# A nanobody against a bacterial WYL domain-containing protein

Target, a bacterial WYL domain-containing protein: MANHYEIFISAIHGMKQVKITFDSKEKGIIERICIPFDFGQSRRYKDGLDRFHFYDLDSPDGKHNLSILPEQLHGLEIIEIPFEPKDYVNWTPNWIVVRDWGLYS

Starting nanobody: QVQLVESGGALVQPGGSLRLSCAASGFTFRDHAMIWYRQAPGKEREWVAYISRSGDTTYYEDSVKGRFTISRDDARNTVYLQMNSLKPEDTAVYYCAKSPFYGSSDGGTSWGQGTQVTVSS

Computed backbone of the complex, before any changes:
Amino acid sequence: MANHYEIFISAIHGMKQVKITFDSKEKGIIERICIPFDFGQSRRYKDGLDRFHFYDLDSPDGKHNLSILPEQLHGLEIIEIPFEPKDYVNWTPNWIVVRDWGLYS
Amino acid sequence: QVQLVESGGALVQPGGSLRLSCAASGFTFRDHAMIWYRQAPGKEREWVAYISRSGDTTYYEDSVKGRFTISRDDARNTVYLQMNSLKPEDTAVYYCAKSPFYGSSDGGTSWGQGTQVTVSS
């Protein structure tokens, strides 16, 4: 079975969109098309657990930040649609996963 | 102040093994995931291995997967990198660092002097 982390990192390096299938607490199993951002700890969560962090392109309520525990992630597939980091990153990032995103590395 | 002291680098033959250590001080070690990086001459520093704060989750860059093992000892504030089946392309200065938090701007990463690993053909 494919390693979700490996696929996620490959998508970051290739600047490719992803389709994810995950267990949403509110909606059960759902699919989203996302920009892969990073993997690791966030101060937003007190549990200290690592999460996959995405920009959710399909967000129905316009809240694009999506952070998923590995156990919530049931599927992750790279799709043939690239993205430009400048369209989604509007801050000076401090990424956990090293990448070459030009000005947004 | 954050201090990171890497050690254990050496000259080894291809196929050899090394164990690197990183002694950390100046922060609450057990609250942070830790990362090993490496930098070969003329190249940018690259991520090598990650260990979660609990030590239960580890991740590796593709070229080292299956050969390198990251571990931590919270009682000694130390992170390790066991490197087996070493190849000439593993030649680099190796650095450890505390992982940043996603979405945080905690300032720049504190770097130690690193430890030189040389794998001669």

The site spans helix, strand and loop residues. The binder's CDR3 lies against the target's Asp38, His53 and Gln41 to Arg43 loop, and reaches Asn94 and Ile96 in another target loop. CDR2 covers target residues including Tyr5, Phe39 and Asp50, while the framework meets target Tyr5, Glu6 and Val98. Numbering is sequential along each chain and follows no antibody scheme.

Nothing here rests on measurement: every structure and outcome is computed. Each candidate is compared with the parent sequence, the best design up to that point, and replaces it only by ranking better.

## The aromatic side chains of CDR2 and CDR3

The first candidate carries Y59S in CDR2 and ranks worse. In the parent sequence, binder Tyr59 rests against target Tyr5 and Phe39, forming an aromatic cluster. Serine is probably too small and polar to cover those rings, although the candidate has no reliable pose in which to check this.

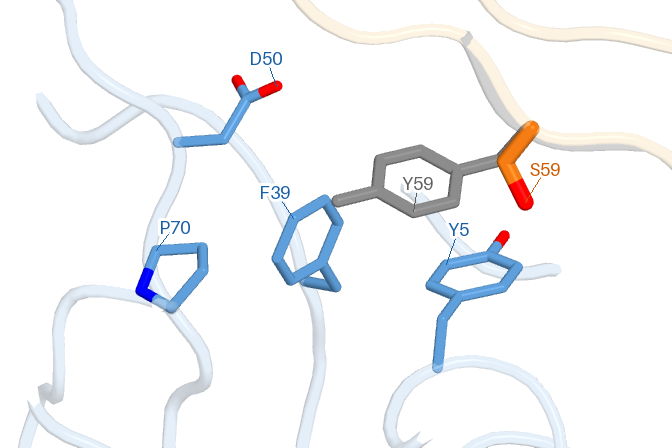
Y59S laid onto the parent's pose near target Tyr5 and Phe39, with the old side chain gray, the new one orange and target residues blue. Only one of the repeated predictions is pictured each time, with dashes for its possible hydrogen bonds; the discussion ignores those that don't recur across predictions.

With Y102W in CDR3, predicted binding is essentially unchanged. Binder Tyr102 contacts target Phe37, Asp38, Ser42 and His53, and its backbone hydrogen-bonds to that of target Gln41. Tryptophan keeps all this, reaches target Trp91 and Trp95, and adds a hydrogen bond to His53. Extra contacts need not bring a net benefit, and tyrosine stays.

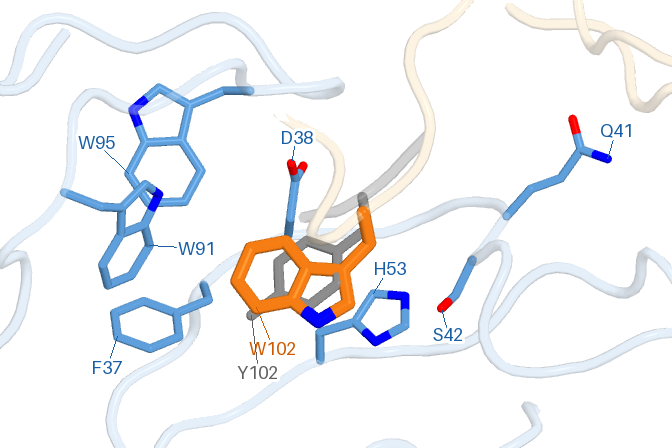
Y102W among target Phe37, Asp38, His53, Trp91 and Trp95.

Combining S54D and Y59S in CDR2 greatly reduces predicted binding. Binder Ser54 has no stable contact to lose, and the candidate cannot be placed with confidence. Removing the Tyr59 ring presumably hurts again, but the contacts do not reveal what the aspartate does.

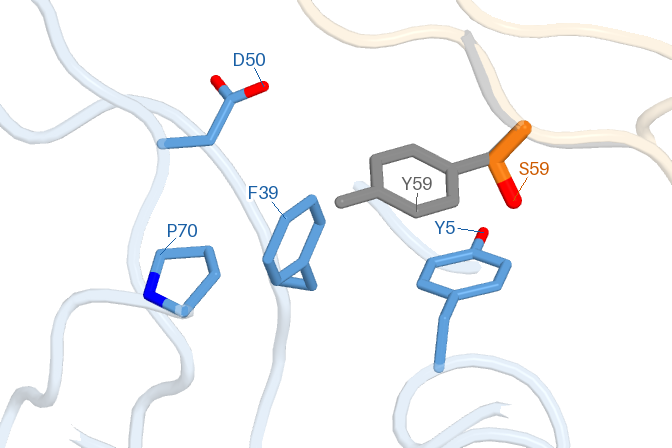
Y59S from the double mutant, laid onto the parent's pose beside target Tyr5, Phe39, Asp50 and Pro70.

Y102M is predicted to impair binding. No dependable pose emerges, so the reason must be inferred. Since tryptophan is tolerated here, the surface around target Asp38 and His53 may prefer a flat ring with a polar group to a flexible, nonpolar chain.

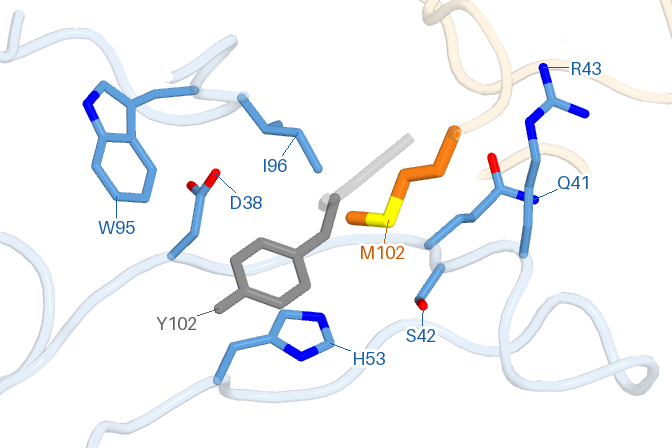
Y102M laid onto the parent's pose near target Asp38, Gln41, His53 and Trp95.

## Around the target's Gln41 to Arg43 loop

The candidate with S104Y in CDR3 ranks about the same. Binder Ser104 only grazes target Arg43 and Asn94. Tyrosine settles against Arg43, and binder Asp106 gains a hydrogen bond to Asn94, but these bring no evident advantage and serine is retained.

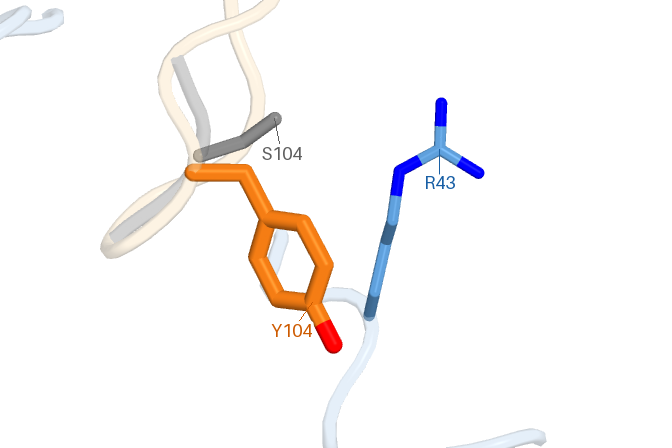
S104Y beside target Arg43.

A33G in CDR1 leaves predicted binding about level. Binder Ala33 hydrogen-bonds to target Gln41 through its backbone, and glycine does the same. A backbone bond needs no methyl group, which probably explains the tolerance. The parent sequence keeps alanine.

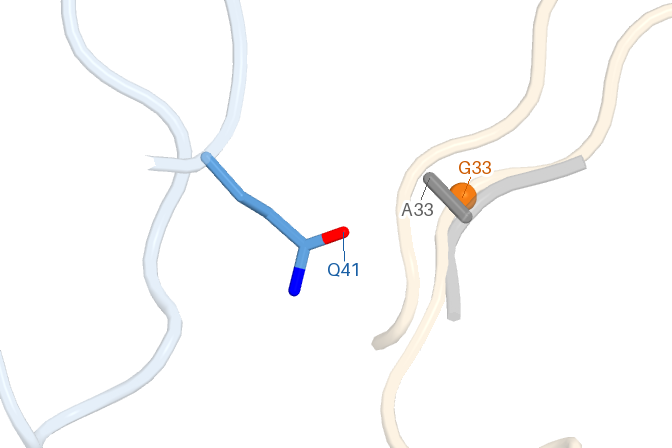
A33G next to target Gln41.

Predicted affinity falls with F101Q in CDR3. The ring of binder Phe101 lies along target Gln41, Ser42 and Arg43, whereas the glutamine candidate has no trustworthy pose. Even a polar loop offers flat peptide groups and methylene stretches, and a rigid ring may cover these better than a flexible amide.

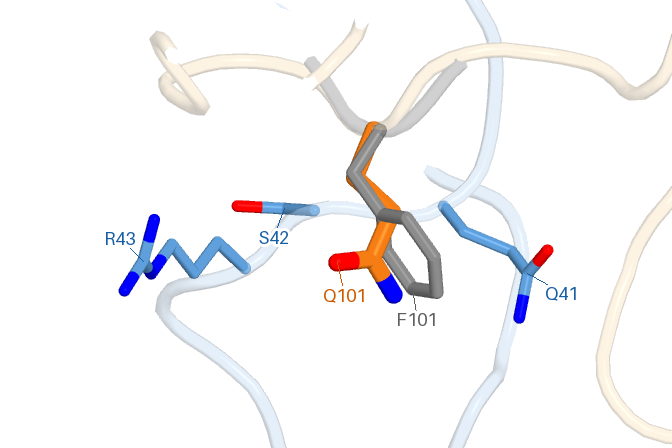
F101Q beside target Gln41, Ser42 and Arg43.

## CDR3 and the target's Asn94 to Val98 loop

The candidate carrying T109I in CDR3 ranks far better and becomes the parent sequence. Binder Thr109 has no persistent target contact, while isoleucine lightly brushes target Asn94, Trp95, Ile96 and Val98. Elsewhere, binder Trp111 now leans on Val98, and binder Arg53 gains a hydrogen bond to target Gln41 as binder Ala33 loses its own.

A nonpolar side chain suits this largely hydrophobic stretch. Such light contact hardly accounts for so large a gain, however, so a wider adjustment of the interface may contribute.

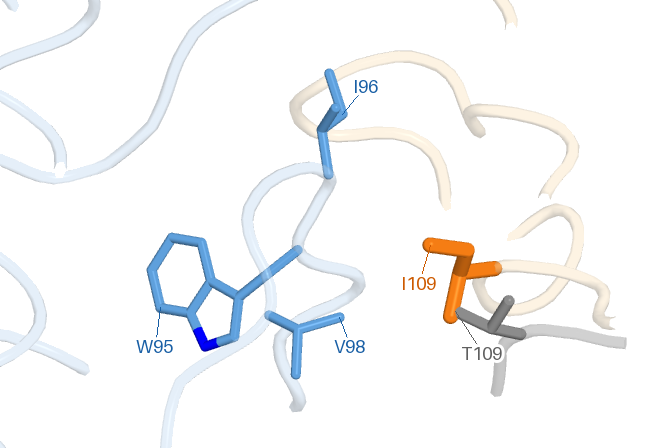
T109I near target Trp95, Ile96 and Val98, with the old binder laid onto the new pose.

Together, P100G and Y102H raise predicted affinity sharply, and both are carried forward. Binder Pro100 sits against target Asn94 and Ile96, whereas glycine only skims target Gln41 and Ile96. Binder His102 keeps the tyrosine's backbone bond to Gln41 and its packing with target Asp38 and His53. It trades target Ser42 for Trp95 and adds a hydrogen bond to Asp38. Binder Arg53 stops packing against Gln41, and binder Ser104 loses a backbone bond to Asn94.

Glycine may free the loop to position the smaller ring beside the carboxylate, but neither mutation is tested alone, so the credit belongs to the pair.

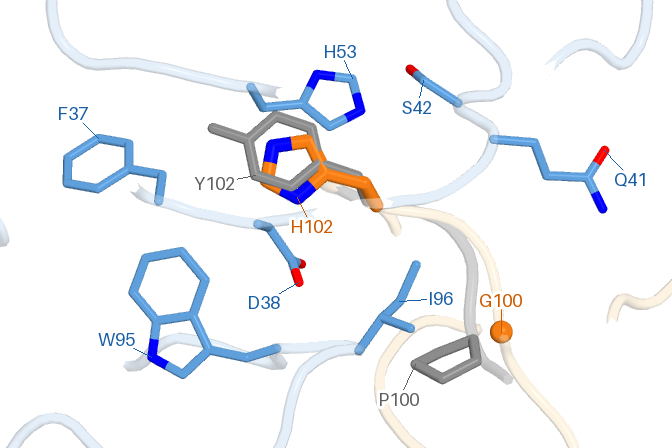
P100G and Y102H among target Asp38, Gln41, His53, Trp95 and Ile96.

S104Y, applied to this new parent sequence, ranks far worse. The serine's faint contacts with target Arg43 and Asn94 give way to a backbone hydrogen bond to Asn94, which does not explain the drop. The same mutation is neutral in the starting sequence, so the altered CDR3 may accommodate a large ring less easily. A mutation's effect depends on its background.

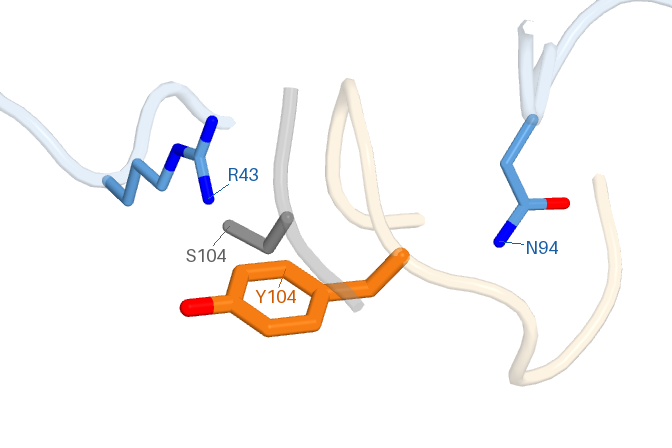
S104Y beside target Arg43 and Asn94.

Predicted binding is much reduced by F101Y with D106W. In the parent sequence, binder Phe101 covers target Gln41 and Arg43, and binder Asp106 forms a salt bridge with that arginine. The candidate yields no convincing pose. Tryptophan cannot supply the negative charge, a plausible cause, though the hydroxyl added at position 101 may also matter.

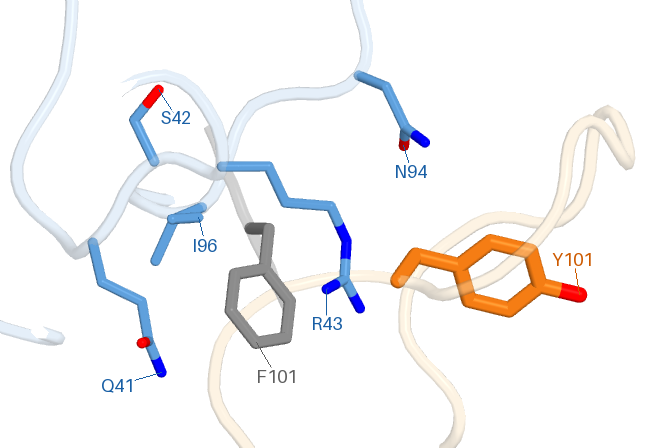
F101Y from the double mutant, laid onto the parent's pose near target Gln41, Ser42 and Arg43.

D106L alone is predicted to impair binding severely. Again the pose is uncertain, but leucine, though similar to aspartate in shape, cannot form a salt bridge with target Arg43. Both candidates that remove this charge fare badly, suggesting that the ion pair helps anchor CDR3.

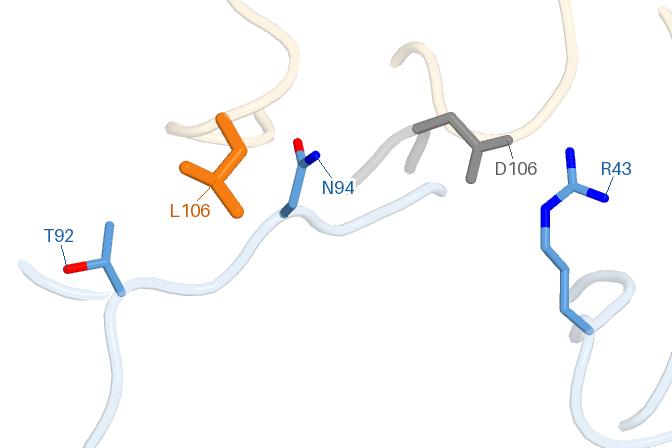
D106L laid onto the parent's pose near target Arg43, Thr92 and Asn94.

With G108L in CDR3, predicted affinity falls steeply. Binder Gly108 makes a backbone-to-backbone hydrogen bond with target Asn94. Leucine presses against Asn94 instead, and the backbone of binder Ser104 picks up a bond to it. Glycine probably allows a close approach or a backbone bend that a bulky side chain prevents, and it remains in the parent sequence.

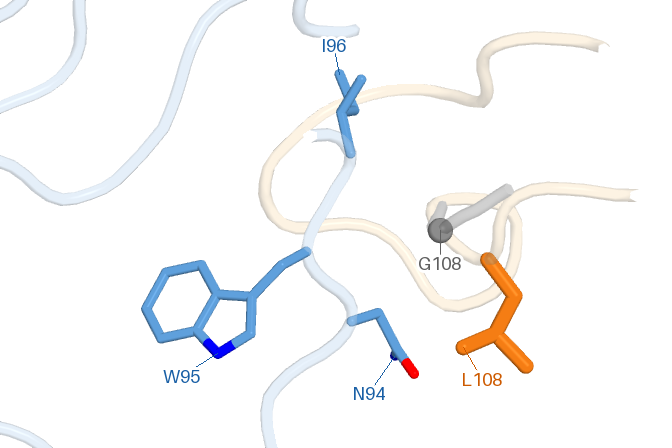
G108L beside target Asn94, Trp95 and Ile96.

S99T, at the base of CDR3, improves predicted binding and joins the parent sequence. Binder Ser99 scarcely reaches target Ile96, while threonine packs against it. The added methyl group likely fills a small gap beside this hydrophobic side chain without sacrificing the hydroxyl.

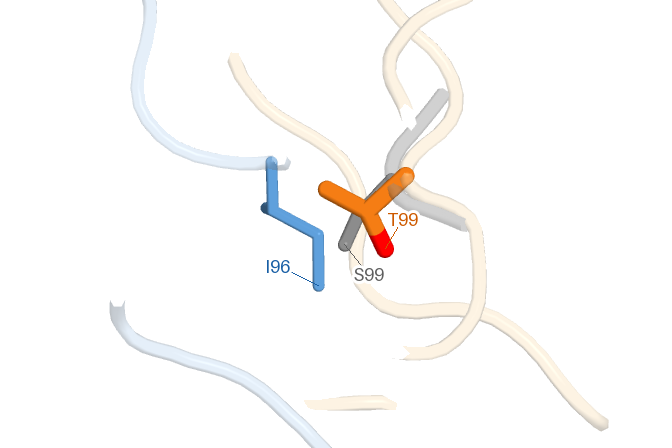
S99T next to target Ile96.

## Across the CDR2 and CDR3 surfaces

The candidate pairing F101Y with I109R ranks far worse. Binder Tyr101 keeps the packing along target Gln41 to Arg43 and adds a hydrogen bond to Gln41. Binder Arg109 contacts target Val98, as isoleucine does, and bonds to the backbone of target Trp95 and Ile96.

Other contacts shift as well. Binder Trp47 reaches target Ile9, and binder Arg53 moves its hydrogen bond from target Gln41 to the Gly48 backbone. Binder Gly108 loses its bond to target Asn94, binder Tyr50 loses its packing with target Asp50, and binder Glu44 approaches the like charge of target Asp100. The rearrangement may cost more than the new bonds repay, but neither mutation can be singled out.

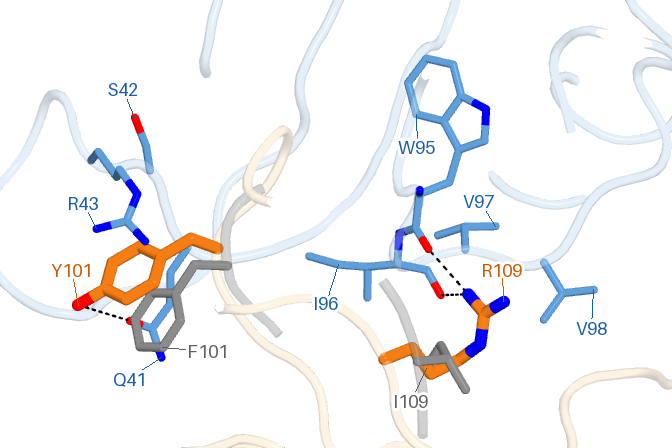
F101Y and I109R with target Gln41 to Arg43 and Trp95 to Val98.

Y50T in CDR2 with S104D in CDR3 strongly reduces predicted binding. Binder Tyr50 lies against target Tyr5, Phe39 and Asp50 and hydrogen-bonds to Asp50, while binder Ser104 is only marginally in contact with target Arg43 and Asn94. The candidate has no reliable pose. Threonine probably lacks the tyrosine's reach and ring surface, though the new aspartate could also disturb CDR3.

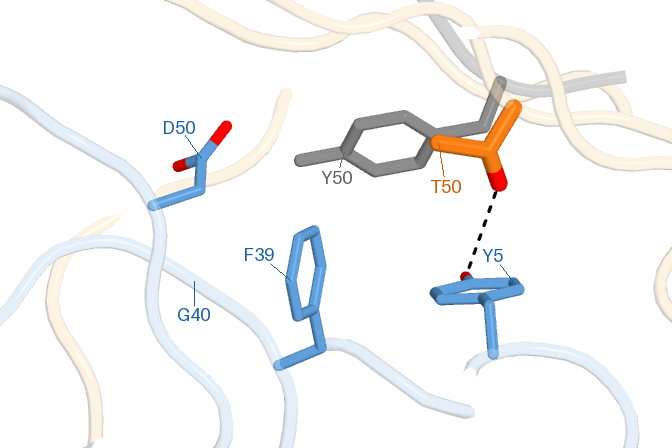
Y50T near target Tyr5, Phe39, Gly40 and Asp50.

Predicted affinity falls a long way with R53H and F101D. Binder Arg53 hydrogen-bonds to target Gln41 and rests on target Gly48, whereas histidine merely brushes Gly48 and neighbouring Leu49. Binder Asp101 contacts target Arg43 and forms a salt bridge with it, but gives up the ring's packing with target Gln41 and Ser42.

Binder Gly100 gains a backbone bond to Gln41, and binder Trp47 meets target Ile9. Once more, binder Gly108 loses its bond to target Asn94 and binder Glu44 nears target Asp100. The new salt bridge apparently cannot offset the combined losses.

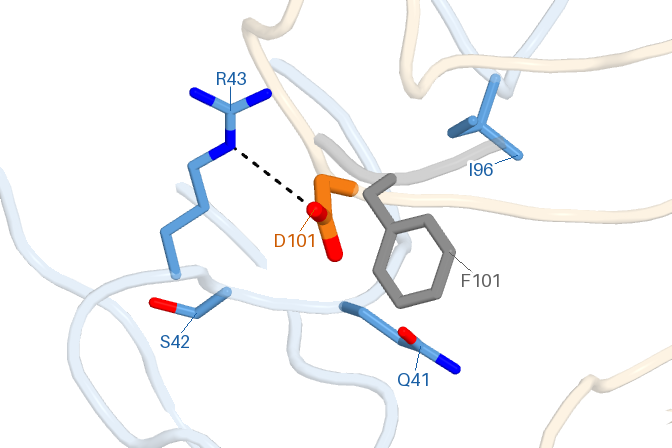
F101D from the double mutant beside target Gln41, Ser42, Arg43 and Ile96.

## The whole interface

The best design carries S99T, P100G, Y102H and T109I, all in CDR3. It ranks far better than the starting nanobody, and its interface is predicted with confidence.

Final sequence: QVQLVESGGALVQPGGSLRLSCAASGFTFRDHAMIWYRQAPGKEREWVAYISRSGDTTYYEDSVKGRFTISRDDARNTVYLQMNSLKPEDTAVYYCAKTGFHGSSDGGISWGQGTQVTVSS

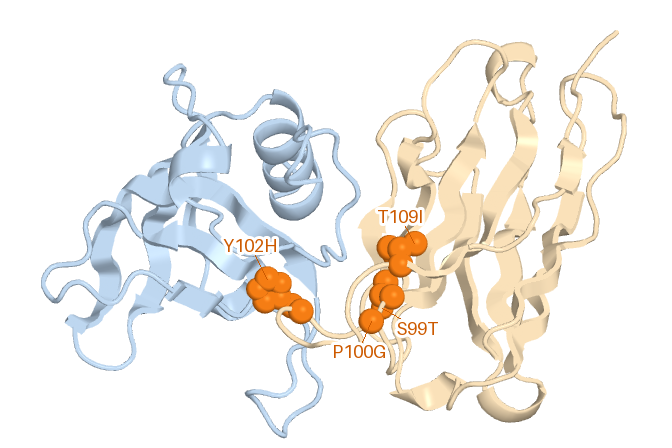
The final complex, with the target pale blue, the binder pale orange and side chains that differ from the start as orange spheres.

Along the target's Asn94 to Val98 loop, the predictions favor modest nonpolar surface and close backbone contact. Binder Thr99 meets target Ile96, binder Ile109 joins framework Tyr37 and Trp111 around target Val98, and binder Gly108 pairs with the backbone of target Asn94.

At the target's Gln41 to Arg43 loop, they favor a phenyl ring at binder position 101 and a negative charge at 106 facing Arg43. Binder position 102 suits an aromatic ring with a polar group, best of those tried as histidine bonded to target Asp38 and accompanied by binder Gly100. In CDR2, they favor Tyr59 over target Tyr5 and Phe39. Keeping binder Tyr50 and Arg53 is also supported, though only by double mutants.

The predictions argue against removing these rings, neutralizing binder Asp106, or adding bulk at binder position 108 or, in the remodelled CDR3, at 104. A new hydrogen bond or salt bridge is no guarantee of better predicted binding when existing contacts are lost along the way.